# Nanobody variants against plasmid stabilization protein ParE

Target, bacterial plasmid stabilization protein ParE: MARYWLSAAAQADIIDILARTQERFGVDARHRYEALIVAAIRDIAENPIRPGAPERPELGAGTRSWHLRHSRDRARTDTGTVRRPRHLIVFRTNASDIVEIGRVLHDAMELARHRPTESDWS

Starting nanobody, numbered sequentially rather than by an antibody scheme: EVQLVESGGGVVQPGGSLRLSCAASGFIFHSYDMYWYRQAAGIERELIASIRNRGSTNYVDSVKGRFTISRDNSENTMYLQMNSLRAEDTGLYYCATPYVHLNPNQLVWGQGTLVTVSS

Computed backbone of the complex, before any changes:
């Protein structure tokens, strides 16, 4: 069984991403991005070491990232797919093999400055 | 805004059939896995059937072969066909889904629809 858990910070990141997307680009864009994030969480929960999920030691020991672009083709809606996904999921796998999602960050960010803290991983 | 609304519950005799519906709104239905739970009086809700976004299904042993879960993505609706109903199938039936920013223990739930199997 693929299992995952969102940190409080990751939940807030997702809420902010979807709210900003809707504000700037409308509800259809929000729905496309929602479908994309759902697909991405499913992809990394099914195989957290899959191709496209490089190790990111600068973000913490055992940390990997998954750029949403890798899930684009699995996230079609009635209005299409997200044309140019701009976010990545920062995650790790804990001792119980649960995928912990620490953050969902814009790919233009200075990732080390926004890395998950130890409290973010709970 | 995210809503799930169950319908189709009622009173049937043992051996009868019912078809439950779960109408979804406010989210991209076809992207999500969907679940049916039931709750008999005095016990916790139990998962009885699941259907993945791409259509594969899973059932608990107590309903396998009698219940069929299905979905119609064009109508944003999930169904539960219940055949060969038994008294122990009596309870509230809920549909549920793991919405995008919620953890797996934070499912979105409908209000439930009551199924009573009695003579």
């Amino acid at each position: 069984m693929a299992r995952y858990w969102l940190s409080a910070a990751a939940q807030a990141d997702i809420i902010d991403i979807l709210a900003r997307t809707q504000e700037r680009f409308g509800v259809d864009a929000r729905h496309r991005y929602e479908a994309l994030i759902v697909a991405a969480i499913r992809d990394i929960a099914e195989n957290p070491i899959r191709p496209g999920a490089p190790e990111r030691p600068e973000l913490g020991a055992g940390t990997r990232s998954w750029h949403l672009r890798h899930s684009r083709d699995r996230a079609r809606t009635d209005t299409g797919t997200v044309r140019r996904p701009r976010h990545l999921i920062v995650f790790r796998t804990n001792a119980s093999d649960i995928v912990e999602i620490g953050r969902v960050l814009h790919d233009a960010m200075e990732l080390a400055r926004h890395r998950p803290t130890e409290s973010d991983w709970s | 805004e995210v809503q799930l609304v169950e319908s189709g519950g009622g009173v049937v005799q043992p051996g009868g059939s019912l078809r439950l519906s779960c109408a979804a709104s406010g989210f991209i239905f076809h992207s999500y896995d969907m679940y049916w739970y039931r709750q008999a009086a005095g016990i916790e809700r139990e998962l009885i059937a699941s259907i993945r976004n791409r259509g594969s299904t899973n059932y608990v042993d107590s309903v396998k072969g009698r219940f069929t879960i299905s979905r119609d993505n064009s109508e944003n609706t999930m169904y539960l066909q219940m055949n060969s109903l038994r008294a122990e199938d009596t309870g509230l039936y809920y549909c549920a889904t793991p919405y995008v920013h919620l953890n797996p223990n934070q499912l979105v739930w409908g209000q439930g629809t009551l199924v009573t199997v009695s003579s």

All structures and outcomes here are computed, so better and worse describe predicted interfaces, not measured affinities.

## CDR1 at ParE R42

What happens when the nanobody carries D33S?

Prediction: The mutation is expected to hurt badly. D33, in CDR1, forms a salt bridge with ParE R42, and the serine variant cannot be placed reliably on the target. Serine is short and neutral, so losing the charge that complements R42 is a plausible cause in this setting. The starting design remains the parent, the running best on which each variant is built and against which it is judged.

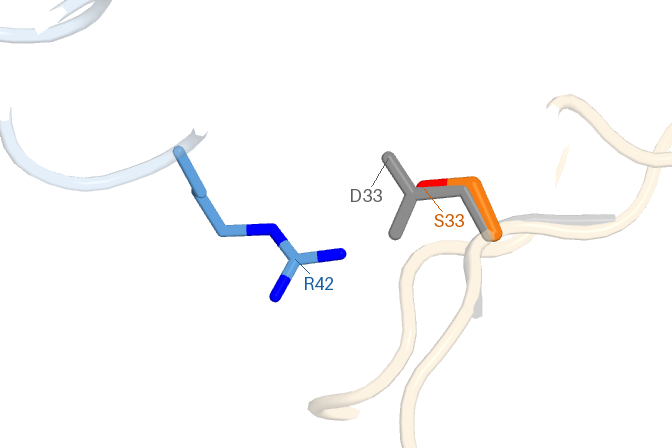
D33S beside ParE R42, laid onto the parent's pose, with the old side chain in gray, the new one in orange and the target in blue. Dashes in these pictures mark polar contacts in a single prediction; the text counts only contacts that most of the models share.

## The loops along ParE's strand and helices

How does N103P, in CDR3, affect the design?

Prediction: It is predicted to impair binding severely. The nanobody's N103 rests against W5 and L6 in a ParE strand and hydrogen-bonds to the L6 backbone. With proline, no dependable complex emerges. Proline has no side-chain amide to make that bond and also restricts the loop's backbone, either of which could matter.

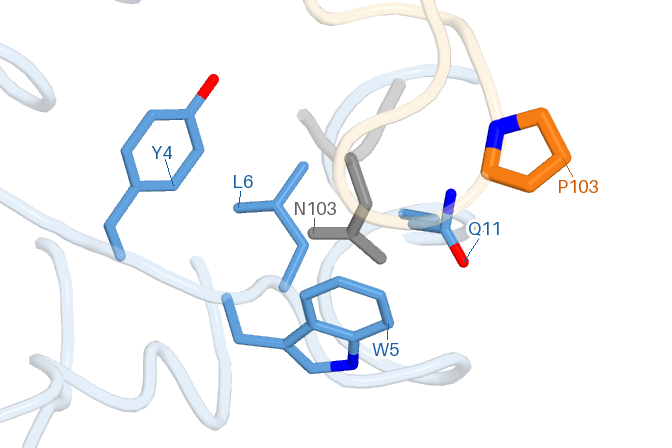
N103P superimposed on the parent's pose, with ParE Y4, W5, L6 and Q11.

What about a large aromatic residue there, N103W?

Prediction: This variant is predicted to bind far worse. Tryptophan offers more surface to ParE W5 and L6, yet the nanobody's placement becomes uncertain. Extra bulk seems a poor substitute for a small polar group that can reach the strand's backbone.

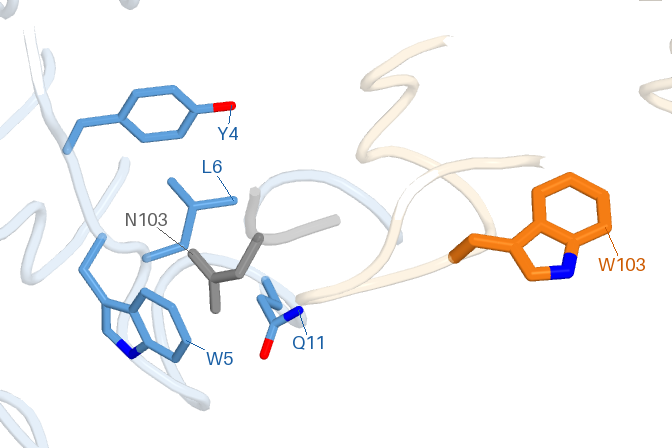
N103W near ParE Y4, W5, L6 and Q11, overlaid on the parent's pose.

What do I28F in CDR1 and L102D in CDR3 do together?

Prediction: The pair is expected to hurt greatly. In the parent, I28 lies against ParE H31 and T77, with a backbone hydrogen bond to E34, while the nanobody's L102 just grazes ParE Y4, L6 and Q11. The variant has no trustworthy bound structure. Phenylalanine may crowd its site, or aspartate may bring charge too near nonpolar groups, but this comparison cannot divide the blame.

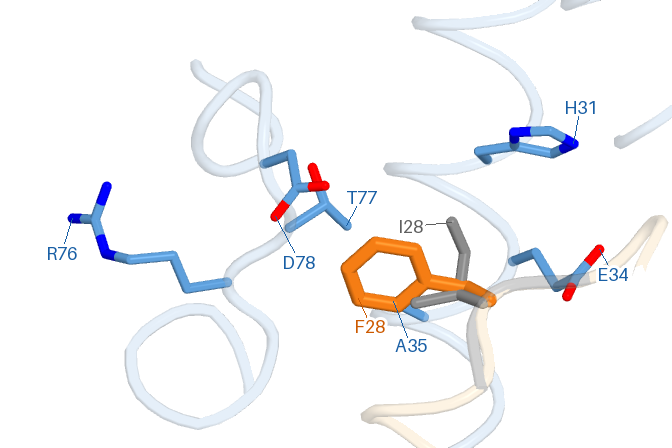
I28F laid onto the parent's pose among ParE H31, E34, A35 and T77.

How does the design fare with N103G?

Prediction: It is predicted to bind much worse. Glycine removes the side chain that meets ParE W5 and L6, and no clear binding arrangement remains. Since rigid, bulky and minimal replacements all fare poorly, the likeliest common factor is the loss of asparagine's hydrogen bond to the strand.

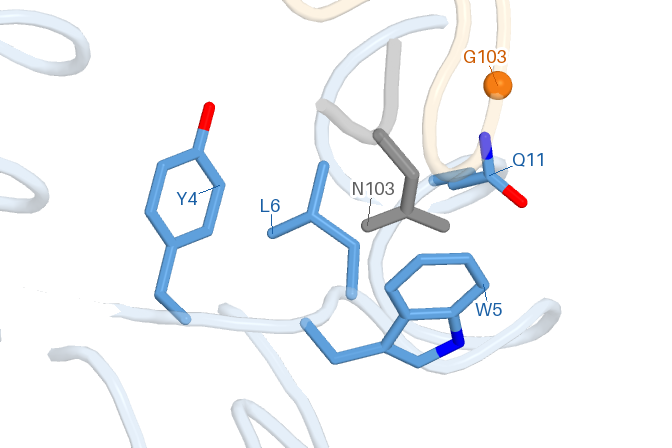
N103G on the parent's pose, facing ParE Y4, W5, L6 and Q11.

What follows from Y99V, earlier in CDR3?

Prediction: The mutation is predicted to impair binding sharply. The nanobody's Y99 leans on ParE E34 and hydrogen-bonds to R30 and E34, which lie a helical turn apart. Valine has neither the reach nor the hydroxyl for this role, which may be why the variant finds no convincing position on the target.

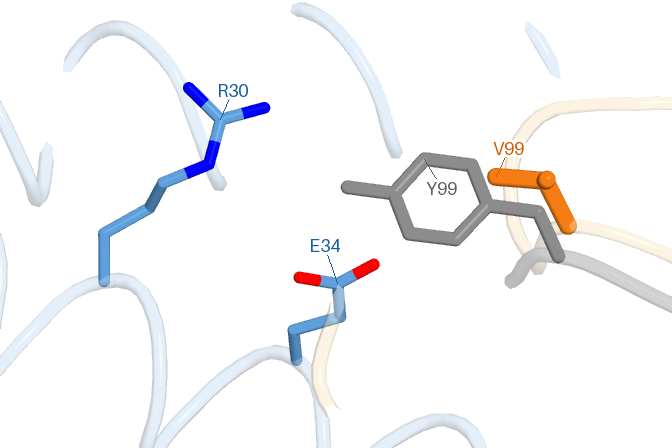
Y99V with ParE R30 and E34.

What if neighboring CDR3 residues change together, as N103H and P104F?

Prediction: This combination is predicted to bind far worse. The parent's P104 sits against ParE Y4 and W5, beside the bond from its N103 to the strand. The variant's geometry is too uncertain to assign contacts. Histidine may misplace the hydrogen-bonding group, and phenylalanine gives up proline's compact rigidity, but their separate effects are unknown.

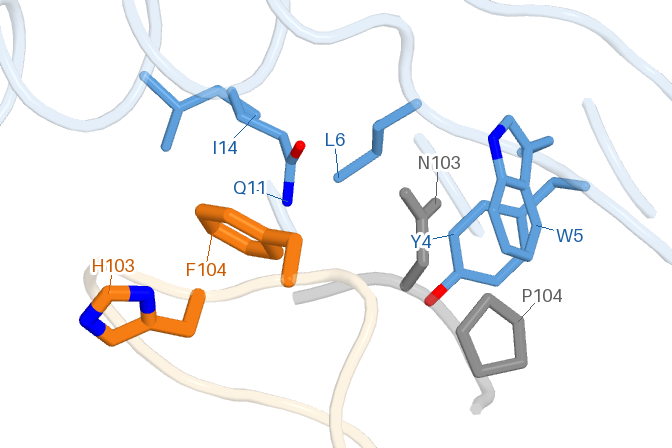
N103H and P104F overlaid on the parent's pose, with ParE Y4, W5, L6, Q11 and I14.

What does L102E do on its own?

Prediction: It is expected to hurt severely. Although the nanobody's L102 only brushes ParE Y4, L6 and Q11, glutamate leaves the complex without a reliable structure. Such light contacts do not explain so large an effect. Possibly a charge is costly beside the strand, or leucine helps shape CDR3.

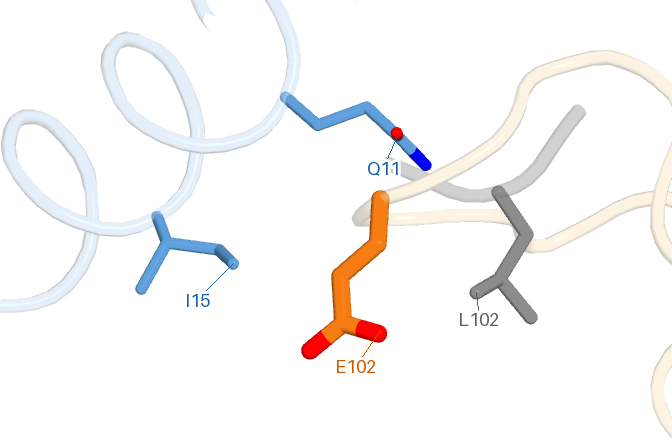
L102E superimposed on the parent's pose near ParE Q11 and I15.

## The helical face of ParE

How does I28V, in CDR1, compare with the parent?

Prediction: It is predicted to improve binding greatly, and this variant becomes the parent. Valine keeps isoleucine's contacts with ParE H31 and T77, along with the backbone hydrogen bond to E34. These unchanged partners do not account for the gain. One possibility is that a branched side chain smaller by one carbon fits more comfortably between the target's helix and loop.

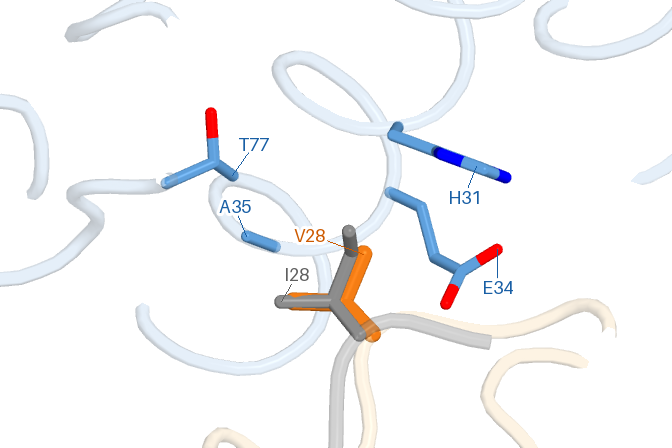
I28V among ParE H31, E34, A35 and T77.

What is the effect of H101F in CDR3?

Prediction: The variant is predicted to bind much worse. The nanobody's H101 covers ParE I14 and I15, and its backbone hydrogen-bonds to Q11. Phenylalanine might seem suited to those isoleucines, but it yields no dependable complex. The site may need histidine's smaller ring or its polarity.

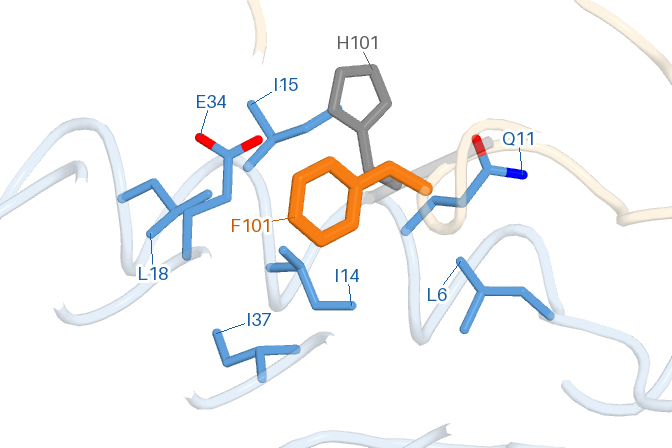
H101F with nearby ParE residues, including Q11, I14, I15 and L18.

What comes of combining V28Y with Y99R?

Prediction: Together they are expected to hurt badly. The parent's V28 adjoins ParE H31 and T77, and its Y99 both rests on and hydrogen-bonds to ParE E34. Arginine could in principle pair with that glutamate, but the variant cannot be positioned with confidence. Excess bulk at 28 and loss of the aromatic ring at 99 are both candidate causes.

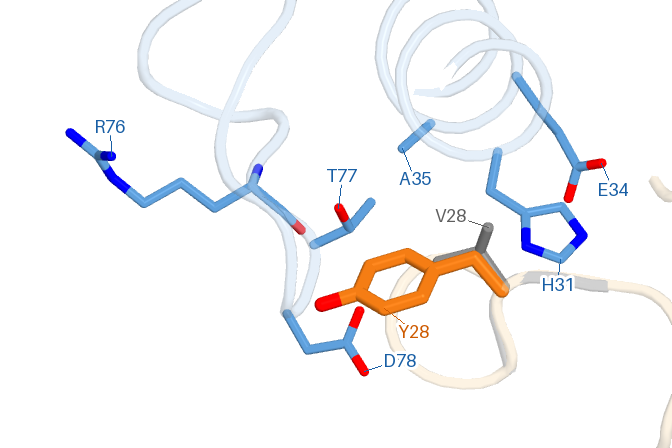
V28Y laid onto the parent's pose beside ParE H31, E34, A35 and T77.

How does the design respond to S31I in CDR1?

Prediction: The mutation is expected to help, and it is carried forward. Isoleucine keeps serine's backbone hydrogen bond to ParE R42 and adds contact with A35 and V38. Covering this nonpolar patch of helix probably supplies the benefit. Elsewhere, the nanobody's V28 now also lies against ParE E34, while its D33 loses the salt bridge to R42. That bridge is evidently dispensable here, so it may not be the whole explanation for D33S.

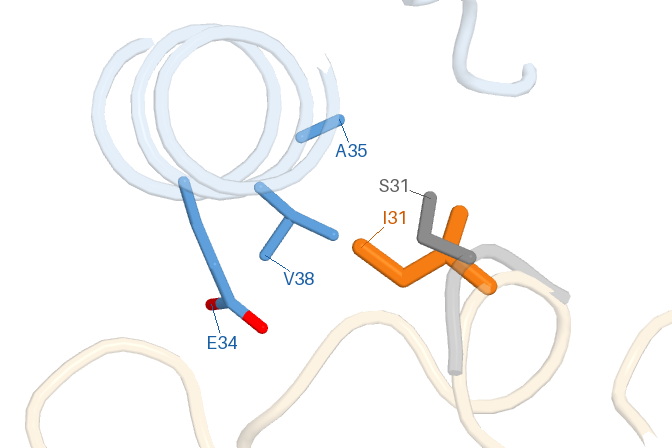
S31I facing ParE E34, A35 and V38.

What happens with H30S in CDR1 plus N53R in CDR2?

Prediction: This variant is predicted to bind better, and it becomes the parent. The nanobody's H30 only skims ParE R76 and T77, and serine makes no consistent target contact. At position 53, arginine lies against ParE R42, which asparagine hardly reaches. The backbone of nanobody G26 also gains a hydrogen bond to ParE R30. Arginines can stack despite their like charges, which may offset the repulsion, but neither mutation can be credited alone.

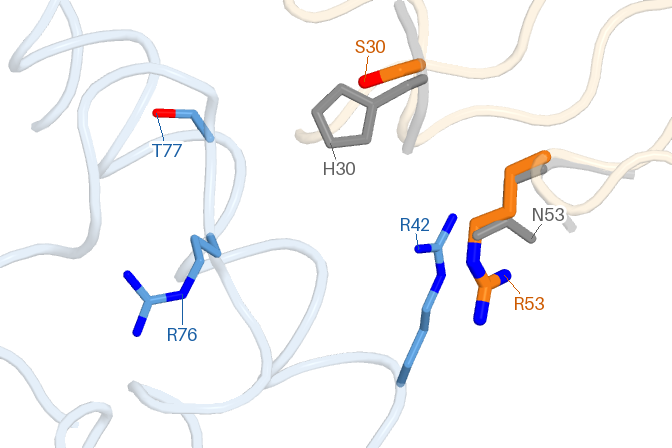
H30S and N53R with ParE R42, R76 and T77.

## Around ParE Q11, E34 and V38

What does exchanging isomers, L102I, do in CDR3?

Prediction: It is predicted to impair binding severely. Isoleucine still grazes ParE Y4 and L6 but no longer Q11. The nanobody also loses the hydrogen bonds from its H101 backbone and Q106 to ParE Q11, and from its G26 to ParE R30. Branching closer to the backbone may distort CDR3. Together with L102E, this suggests that leucine helps position its neighbors.

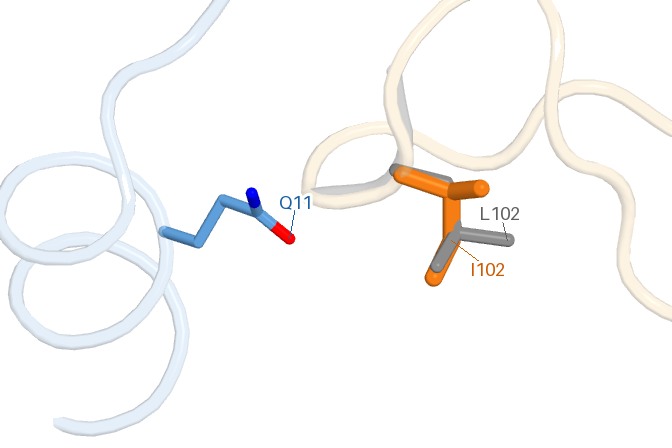
L102I beside ParE Q11.

And the reverse exchange in CDR1, I31L?

Prediction: The variant is predicted to bind about equally well, so the parent keeps I31. Leucine preserves the contacts with ParE A35 and V38 and the backbone hydrogen bond to R42. It also reaches ParE E34, while the bond from nanobody G26 to ParE R30 disappears. This patch appears to accept either aliphatic shape.

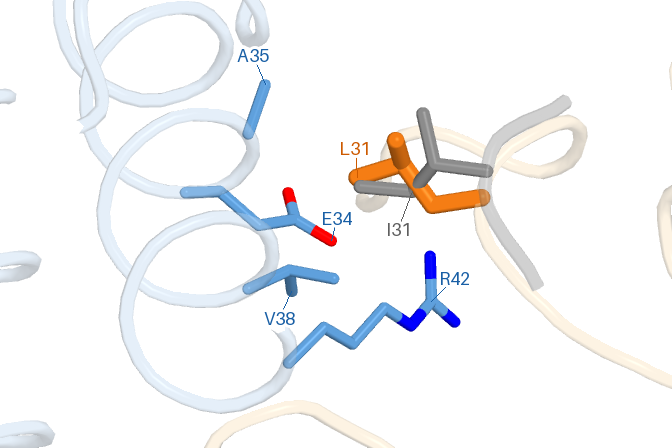
I31L with ParE E34, A35, V38 and R42.

What results from V28H in CDR1 together with V100K in CDR3?

Prediction: The pair is expected to hurt greatly. The parent's V100 nestles among ParE I14, E34, I37 and V38, and its V28 meets ParE H31, E34 and T77. No reliable arrangement is found for the variant. Lysine would put a charge into a largely hydrophobic pocket, and histidine may be too big for position 28, though neither is tested separately.

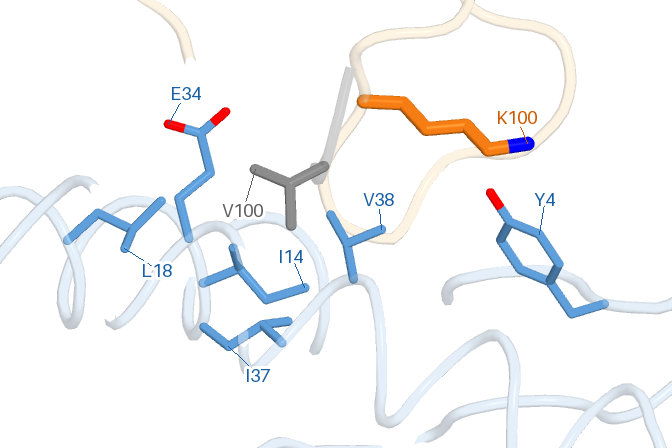
V100K overlaid on the parent's pose among ParE I14, E34, I37 and V38.

How does an aliphatic replacement in CDR3, H101L, fare?

Prediction: It is predicted to bind far worse. Leucine retains the backbone bond to ParE Q11 and the contact with I14, but trades I15 for V38. Nanobody V100 gains a backbone hydrogen bond to ParE Y4 and a contact with I41, while nanobody Y99 switches its hydrogen bond from ParE R30 to E34. In CDR1, G26 loses its bond to ParE R30, and Y32 no longer lies against ParE E34. The interface seems to shift into a poorer fit despite its new contacts, suggesting, as H101F does, that hydrophobicity cannot replace histidine.

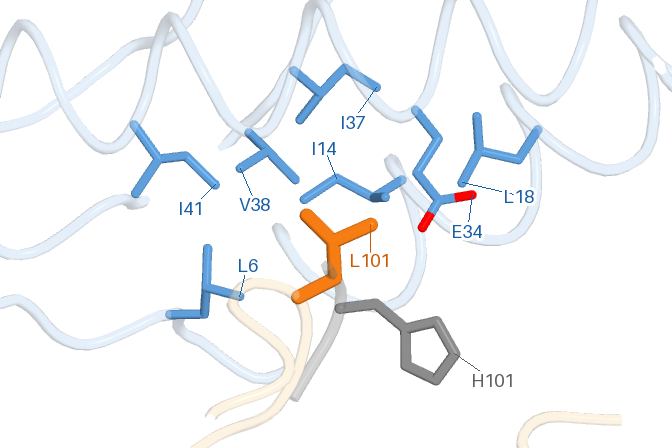
H101L with surrounding ParE residues, including I14, E34, V38 and I41.

What happens when Y32F removes a hydroxyl from CDR1?

Prediction: The mutation is predicted to impair binding sharply. The nanobody's Y32 rests on ParE E34 and V38 and hydrogen-bonds to E34. Phenylalanine keeps the ring, yet the variant has no well-defined place on the target. This points to the hydroxyl's bond with the glutamate as an important anchor.

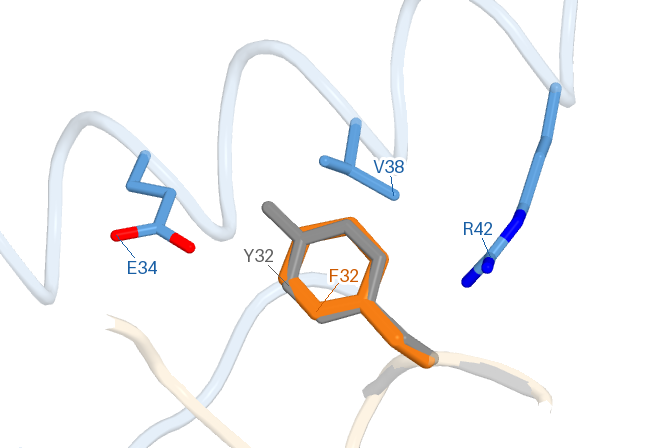
Y32F superimposed on the parent's pose, with ParE E34, V38 and R42.

## The whole interface

The best design overall carries I28V, H30S, S31I and N53R. It is predicted to bind far better than the starting nanobody, and its interface is modelled with confidence.

Its sequence: EVQLVESGGGVVQPGGSLRLSCAASGFVFSIYDMYWYRQAAGIERELIASIRRRGSTNYVDSVKGRFTISRDNSENTMYLQMNSLRAEDTGLYYCATPYVHLNPNQLVWGQGTLVTVSS

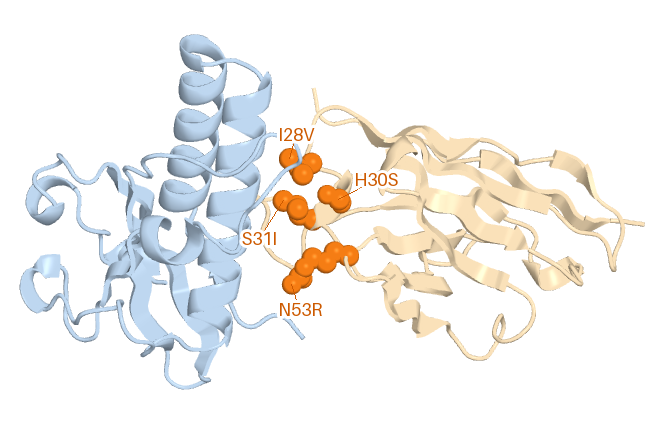
The whole final complex, with ParE in pale blue, the nanobody in pale orange and the side chains that differ from the start as orange spheres.

Against ParE's helices, the predictions favor compact nonpolar side chains flanked by tyrosines. On the nanobody, that means valine at 28, isoleucine or leucine at 31, and Y32 and Y99 to hydrogen-bond with ParE E34 and R30. V100 fills the hydrophobic pocket, although its importance is not isolated. S30 and R53 are favored as a pair.

Along ParE's strand and around its Q11, the predictions favor leaving CDR3 as it is: histidine at 101, leucine at 102 despite its light contact, and asparagine at 103 to bond with the strand's backbone. The nanobody's P104, N105 and Q106 complete this surface.

The predictions disfavor removing the polar groups at nanobody positions 32, 99, 101 and 103, and placing a negative charge or isoleucine at 102. Serine at 33 is also disfavored, at least in the starting design. Large rings at 28 or 104 and lysine at 100 call for caution, though that evidence comes only from paired mutations.